Student: The target is a regulatory protein from Enterobacterales: METIRKILTRQEVKNILRIKADSSLQDMINAGKFPKGFKIGLRRVGWYEDEVLAWLKEREEEARGTAA

The starting antibody Fv, numbered sequentially along each chain, is: VH: QVQLVQSGAEVKKPGASVKVSCKASGYNITYHAMHWVRQAPGQGLEWMGWIDPYNGDTNYAQKVQGRVTMTADTSTSTAYMDLRSLRSDDTAVYYCARWRIDGDDDVWGQGTTVTVSS VL: DIVMTQTPLSLSVTPGQPASISCKSSQSVVEPHGVNLLYWYLQKPGQPPQLLIYEASNRASGVPDRFSGSGSGTDFTLKISRVEAEDVGIYYCMQDNGDSGTFGQGTKVEIK

Modelled complex:
């Protein structure tokens, strides 16, 4: 049975990234440093959890210098 | 504090165009979409569309698709709604609004009356 | 296209008495997390609309606790436990289907 991909809200993303402010997350998105969410409502955006976690893994690898 | 201040009332003839401005202060307009909602005299509210001021993406209500262009100038913190080929049933008060993503913190402009008459 | 139907279209209420407004959507307004994308607005005379209730049941900041929203899926209700003079105006529900918004026709609330 294929599982449905989990969609995170902006608040859930902020919690995973340990970011308090909407402006901090939005600045990362605007700078191209974090993926832009997709709209699930006029007032709600979402992200696939697997993509957020993959993004985190890449950032952890870059911080450790493993890409060198 | 967050504020949206709109341009003044307009009187237009059928076939003309109108461009309503919405100047934002108290926040960075690239953080949230700007919505436009209109209200004809004695009628209910009608959502017209939104613009993302960061990248210029738009989505328009079907009723106005093809006649409306929404833009934003981030250097002046101003959103614009340009409605073309005006008809008498476009007579309305036009509001800009910032509807906060995943929140309850809405800000509306004061409204701009556009009158279309021969 | 989603049709939003409000009932009644007009209410005349004695001050201090309750009021109740129904909003029915032709389609469910539930997003993937189970949240009802249904909003209530009050437009006081001569003013732009103001948000009262977001996501069916949450009061917006600064909204008195005499306002409450309930319902899910297609059937929603706004209640005012004790109507005050400042509550006069037109109440709109609005749904959000991900692409566009649709307002109900409005319910005019008057005193007496």
């Amino acid at each position: 049975m294929e599982t449905i991909r989990k969609i995170l809200t902006r608040q859930e993303v902020k919690n995973i990234l340990r970011i308090k402010a909407d402006s901090s997350l939005q600045d990362m998105i605007n700078a191209g440093k974090f993926p832009k969410g997709f709209k699930i409502g006029l007032r709600r955006v979402g992200w696939y959890e697997d993509e957020v976690l993959a993004w985190l893994k890449e950032r952890e690898e870059e911080a450790r210098g493993t890409a060198a | 504090q967050v504020q949206l201040v709109q341009s003044g009332a307009e009187v237009k003839k059928p076939g003309a165009s109108v461009k309503v401005s919405c100047k934002a202060s108290g926040y960075n307009i690239t953080y949230h979409a700007m919505h436009w909602v209109r209200q004809a005299p004695g009628q209910g509210l009608e959502w017209m569309g939104w613009i993302d001021p960061y990248n210029g993406d738009t989505n328009y209500a079907q009723k106005v698709q093809g006649r409306v262009t929404m833009t934003a100038d981030t250097s002046t913190s101003t959103a614009y709604m340009d409605l073309r080929s005006l008809r008498s049933d476009d007579t309305a008060v036009y509001y800009c609004a910032r509807w906060r993503i995943d929140g309850d913190d809405d800000v509306w402009g004061q409204g701009t009356t556009v009158t279309v008459s021969s | 296209d989603i049709v939003m139907t409000q009932t009644p279209l007009s209410l005349s209420v004695t001050p201090g008495q309750p009021a109740s407004i129904s909003c029915k959507s032709s389609q469910s307004v539930v997003e993937p997390h189970g949240v009802n994308l249904l909003y209530w607005y009050l437009q006081k005379p001569g003013q732009p609309p103001q948000l009262l209730i977001y996501e069916a049941s949450n009061r917006a900041s600064g909204v008195p606790d005499r306002f409450s929203g309930s319902g899910s899926g297609t059937d929603f209700t706004l209640k005012i436990s004790r109507v005050e003079a400042e509550d006069v105006g037109i109440y709109y529900c609005m749904q959000d289907n991900g692409d566009s918004g649709t307002f109900g026709q409005g319910t005019k609330v008057e005193i007496k």

Tutor: Every structure and binding effect here is computed rather than measured.

Student: In the starting design, heavy-chain Ala33 has no stable contact, and Arg100 forms a salt bridge with target Asp22. Does Ala33Asp/Arg100Lys disrupt association with the target?

Tutor: No, association is predicted to improve, and both edits carry forward. Asp33 pairs with target Lys39, while Lys100 gives up the Asp22 bridge and only grazes target Arg43. The new charge pair plausibly helps, but neither edit is tested alone.

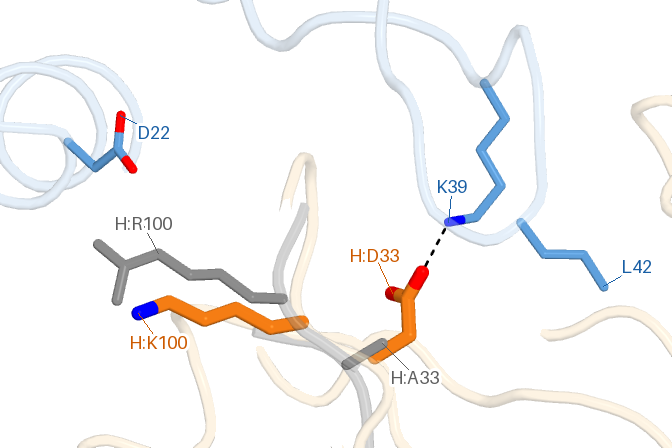
Heavy-chain Ala33Asp/Arg100Lys near target Asp22, Lys39 and Leu42, with old side chains gray, new ones orange and target residues blue. Throughout, dashed lines are the polar contacts of just the one model drawn; the description keeps to bonds found in a majority of the models.

Student: Heavy-chain Trp50 rests against target Lys39. With Trp50Tyr, is binding tightened or loosened?

Tutor: Seemingly neither in the prediction, so Trp50 stays. Tyrosine keeps the Lys39 contact and also meets target Leu42, suggesting that either aromatic ring serves.

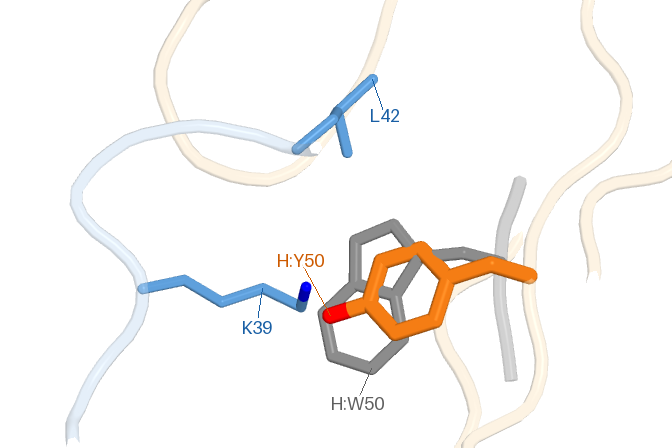
Heavy-chain Trp50Tyr beside target Lys39 and Leu42.

Student: Light-chain Asp96 lies against target Gly41 and Leu42, hydrogen-bonding to the latter's backbone. Does the Asp96Glu variant retain less affinity than the running best?

Tutor: No, it is predicted to hold more, and the edit is kept. Glu96 touches Leu42, bonds with it backbone to backbone, and adds a salt bridge to target Arg43. The extra methylene probably brings the carboxylate within reach of that arginine.

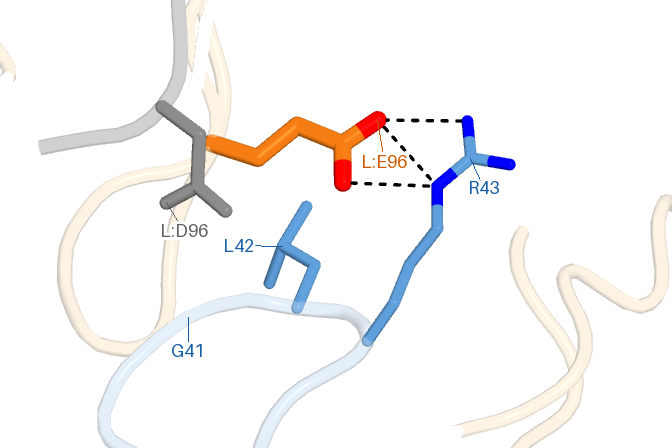
Light-chain Asp96Glu with target Gly41, Leu42 and Arg43.

Student: Light-chain Gly101 just brushes target Leu42. Does Gly101Thr disrupt association?

Tutor: Yes, modelled association is disrupted, so glycine stays. Threonine presses against Leu42, but light-chain Glu96 and Gly98 lose their backbone-to-backbone bonds with that residue. Although Glu96 finds other hydrogen bonds, the added bulk may unsettle the loop's fit.

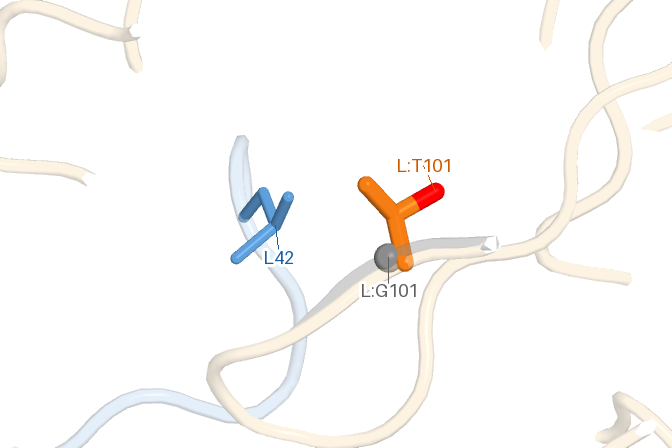
Light-chain Gly101Thr next to target Leu42.

Student: Light-chain Asp99 sits against target Lys39. With Asp99Phe, is binding tightened or loosened?

Tutor: Loosened, by the look of the prediction. Phenylalanine still touches Lys39, so the contacts don't explain the loss. An acid may simply suit the lysine's neighbourhood better.

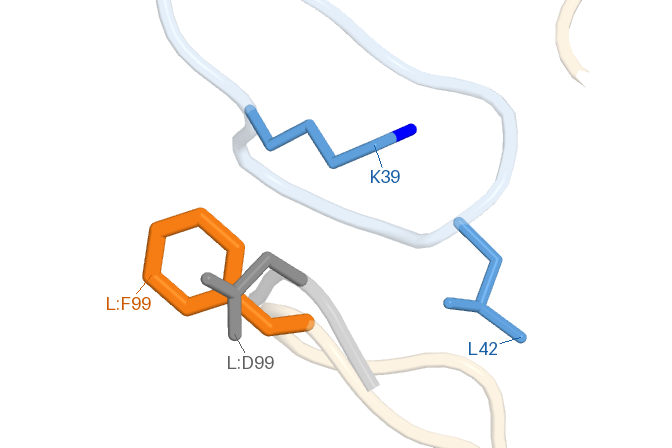
Light-chain Asp99Phe near target Lys39 and Leu42.

Student: Heavy-chain Tyr31 covers target Ser23, Gln26 and Asp27, hydrogen-bonding to Asp27. Heavy-chain Tyr54 touches target Asn30 and bonds to its backbone. Does Tyr31Asp/Tyr54Asp retain less affinity than the running best?

Tutor: Yes, it is predicted to retain far less. Asp31 only skims target Gln26 and Asn30. Asp54 gains a salt bridge to target Lys36, but heavy-chain Asp57 loses its own. Stripping both rings from this target helix is the likely cost, though their shares can't be separated.

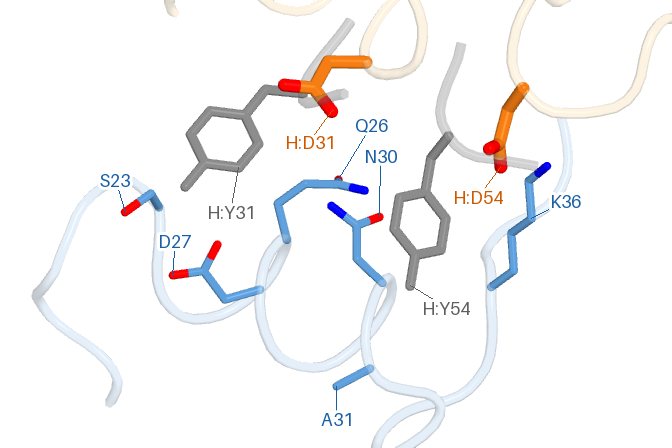
Heavy-chain Tyr31Asp/Tyr54Asp with target Ser23, Gln26, Asp27, Asn30 and Lys36.

Student: Light-chain Pro32 leans on target Ile7. Does Pro32Met disrupt association?

Tutor: Yes, severely, according to the prediction. Methionine meets target Ile40 instead, and the heavy chain loses contacts with target Arg10, Asp27 and Lys36. Proline's rigidity may hold its loop in a shape that seats the whole antibody.

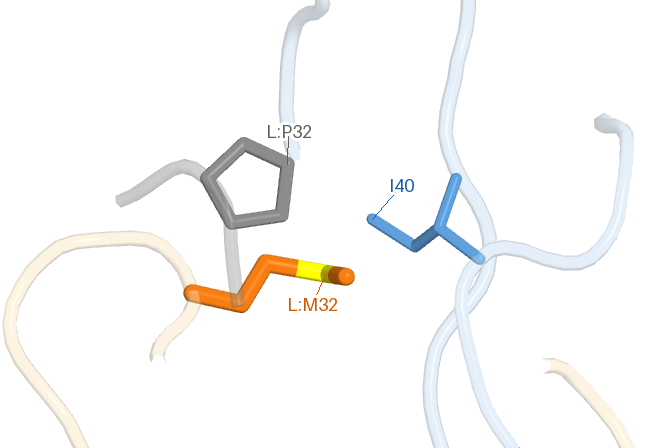
Light-chain Pro32Met near target Ile40, with the old binder overlaid on the new pose.

Student: Light-chain Leu37 lies along target Arg44. With Leu37Glu, is binding tightened or loosened?

Tutor: Greatly loosened, as modelled. Glutamate keeps the contact and forms a salt bridge with Arg44, but light-chain Glu31 loses its bridge to that arginine, and light-chain Pro32 leaves target Ile7. The new acid seems to displace an existing partner.

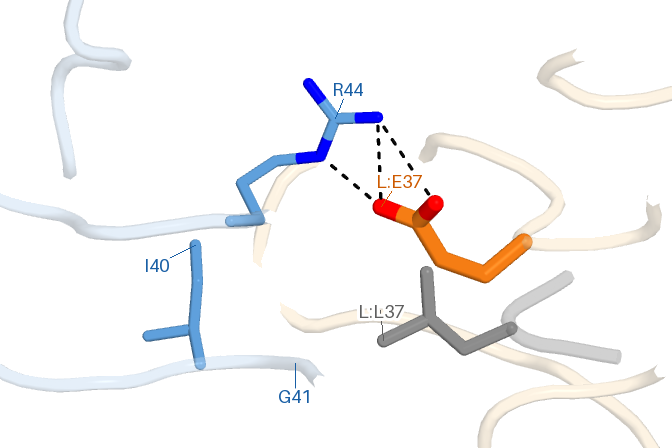
Light-chain Leu37Glu with target Ile40, Gly41 and Arg44.

Student: Heavy-chain Tyr31, again, spans target Ser23, Gln26 and Asp27. Does the Tyr31Glu variant retain less affinity than the running best?

Tutor: Yes, its computed affinity is far lower. Glutamate touches Gln26 but puts a negative charge beside Asp27. Repulsion, together with the loss of the ring and its hydrogen bond, probably accounts for the drop.

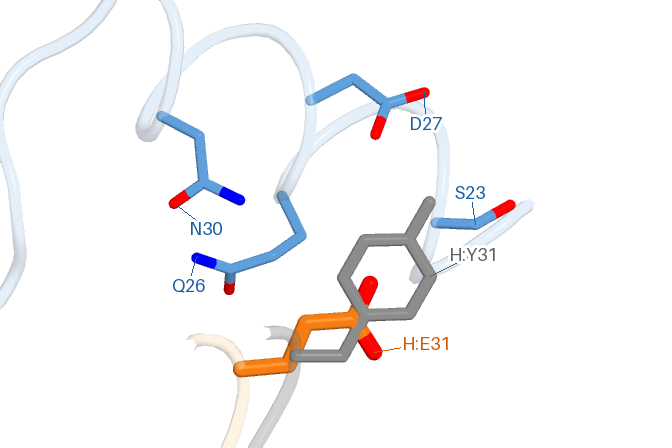
Heavy-chain Tyr31Glu facing target Ser23, Gln26, Asp27 and Asn30.

Student: Heavy-chain Asp57 forms a salt bridge with target Lys36, and heavy-chain Ile101 touches target Arg10. Does Asp57Tyr/Ile101Phe disrupt association?

Tutor: Yes, predicted association is badly disrupted. Tyr57 has no lasting contact, while Phe101 meets target Lys39 and Leu42 through Val45. The lost bridge, an oversized ring or both could be responsible.

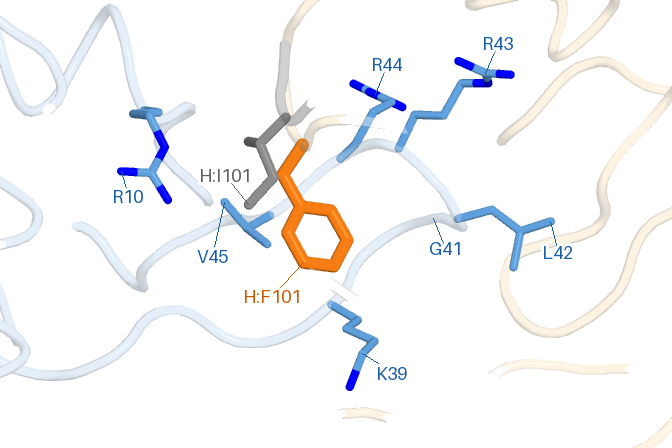
Heavy-chain Ile101Phe among target Arg10, Lys39, Leu42, Arg43, Arg44 and Val45.

Student: Heavy-chain Ile101 still touches target Arg10, and light-chain Gly98 bonds backbone to backbone with target Ile40 and Leu42. With Ile101Asp/Gly98Ser, is binding tightened or loosened?

Tutor: Loosened, going by the prediction. Asp101 forms a salt bridge with Arg10, but neighbouring heavy-chain Asp102 loses both its own Arg10 bridge and its backbone bond to target Arg43. Ser98 only brushes target Gly41 and Leu42. Either disturbance could explain the result.

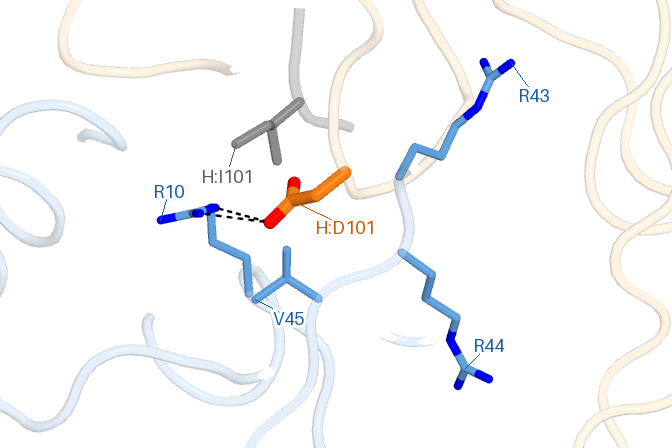
Heavy-chain Ile101Asp with target Arg10, Arg43, Arg44 and Val45.

Student: Heavy-chain Asn55 scarcely reaches target Lys36. Does the Asn55His variant retain less affinity than the running best?

Tutor: No, it is expected to hold more, and it becomes the running best. Histidine settles against target Asn30 and Lys36, so its ring probably covers surface that asparagine leaves open.

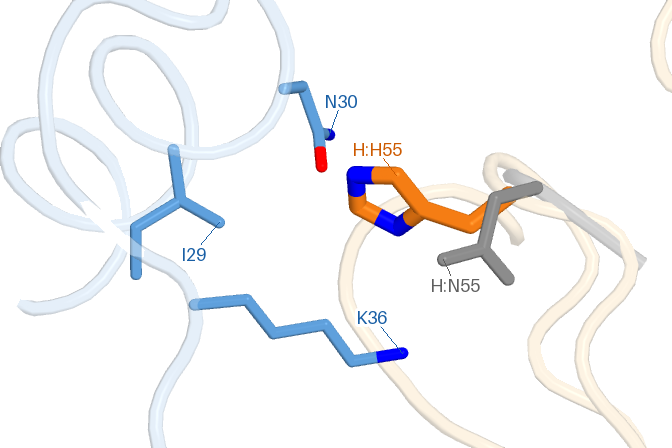
Heavy-chain Asn55His beside target Ile29, Asn30 and Lys36.

Student: Light-chain Glu96 now contacts target Gly41 through Arg43, with hydrogen bonds to that backbone and the Arg43 salt bridge. Does Glu96Tyr disrupt association?

Tutor: Yes, modelled association falls sharply. Tyrosine keeps only a contact with target Leu42. The site apparently favors a carboxylate, whose charge and bonding a bulky neutral ring cannot replace.

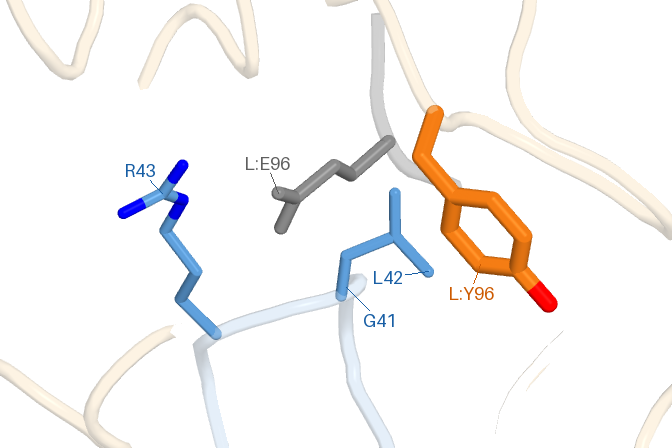
Light-chain Glu96Tyr with target Gly41, Leu42 and Arg43.

Student: Heavy-chain Lys100 grazes target Arg43. Heavy-chain Ile101 now nestles against target Arg10, Arg43 and Val45, and its backbone bonds to Arg10. With Lys100Ser/Ile101Asp, is binding tightened or loosened?

Tutor: Much loosened in the prediction. Ser100 remains marginal, and Asp101 pairs with Arg10 while heavy-chain Asp102 again loses its Arg10 bridge and Arg43 backbone bond. The repetition suggests that the adjacent acids compete, though Ile101Asp never appears alone.

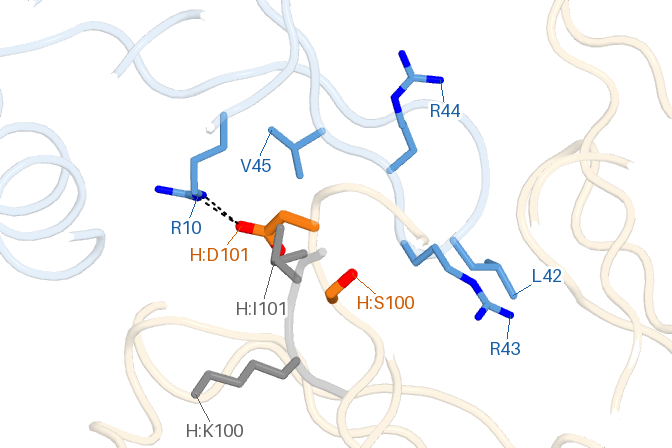
Heavy-chain Lys100Ser/Ile101Asp near target Arg10 and Leu42 through Val45.

Student: Light-chain Gly98 now makes backbone-to-backbone bonds with target Ile40 and Gly41. Does the Gly98His variant retain less affinity than the running best?

Tutor: No, predicted affinity is about the same, so glycine stays. Histidine keeps those bonds and adds one to target Leu42, while light-chain Glu31 and Glu96 lose some packing. This position seems to work mainly through its backbone.

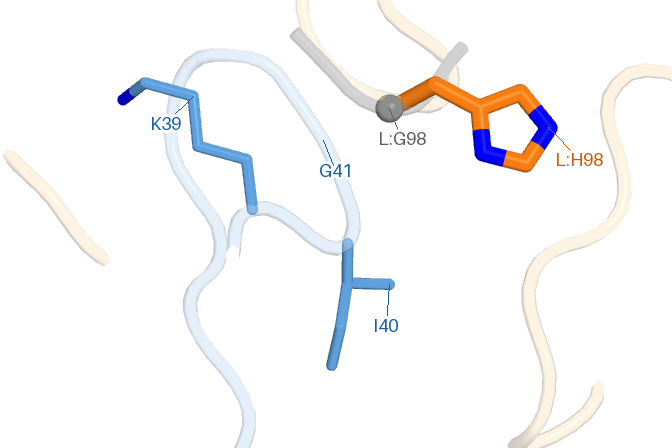
Light-chain Gly98His alongside target Lys39, Ile40 and Gly41.

Student: Which design comes out best overall?

Tutor: The one with heavy-chain Ala33Asp/Asn55His/Arg100Lys and light-chain Asp96Glu, which has a confidently modelled interface and is predicted to bind far better than the start: VH: QVQLVQSGAEVKKPGASVKVSCKASGYNITYHDMHWVRQAPGQGLEWMGWIDPYHGDTNYAQKVQGRVTMTADTSTSTAYMDLRSLRSDDTAVYYCARWKIDGDDDVWGQGTTVTVSS VL: DIVMTQTPLSLSVTPGQPASISCKSSQSVVEPHGVNLLYWYLQKPGQPPQLLIYEASNRASGVPDRFSGSGSGTDFTLKISRVEAEDVGIYYCMQENGDSGTFGQGTKVEIK

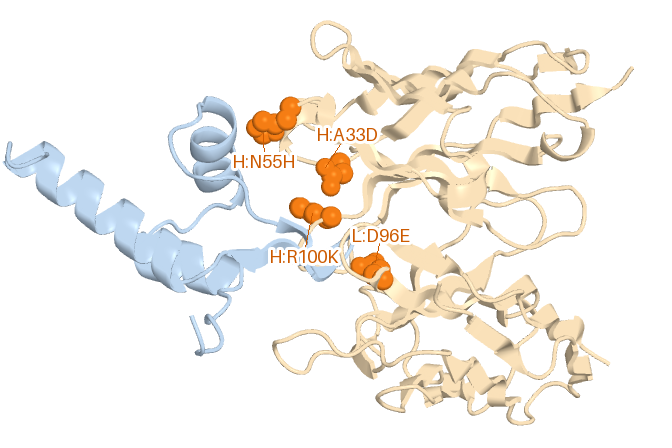
The whole final complex, with the target pale blue, the binder pale orange and side chains that differ from the start as orange spheres.

Student: What does this target want from a binder?

Tutor: The predictions favor well-placed acids facing its basic residues. On the heavy chain, Asp33 meets target Lys39, Asp52 and Asp57 meet target Lys36, and Asp102 meets target Arg10. Target Arg43 takes heavy-chain Asp106 and light-chain Glu96, where glutamate outdoes both aspartate and tyrosine. Target Arg44 takes light-chain Glu31 and Glu55.

They also favor rings against the target helix from Ser23 to Asn30, supplied by heavy-chain Tyr31, Tyr54 and His55. Nonpolar side chains appear to suit heavy-chain Ile101 and light-chain Pro32 and Leu37. Light-chain Gly101 is best left small, probably to preserve the backbone bonding around target Leu42.

They argue against an acid beside target Asp27, and against trading nonpolar packing for an acid where a target arginine already has a partner. A new salt bridge appears to offer little when it displaces an existing one.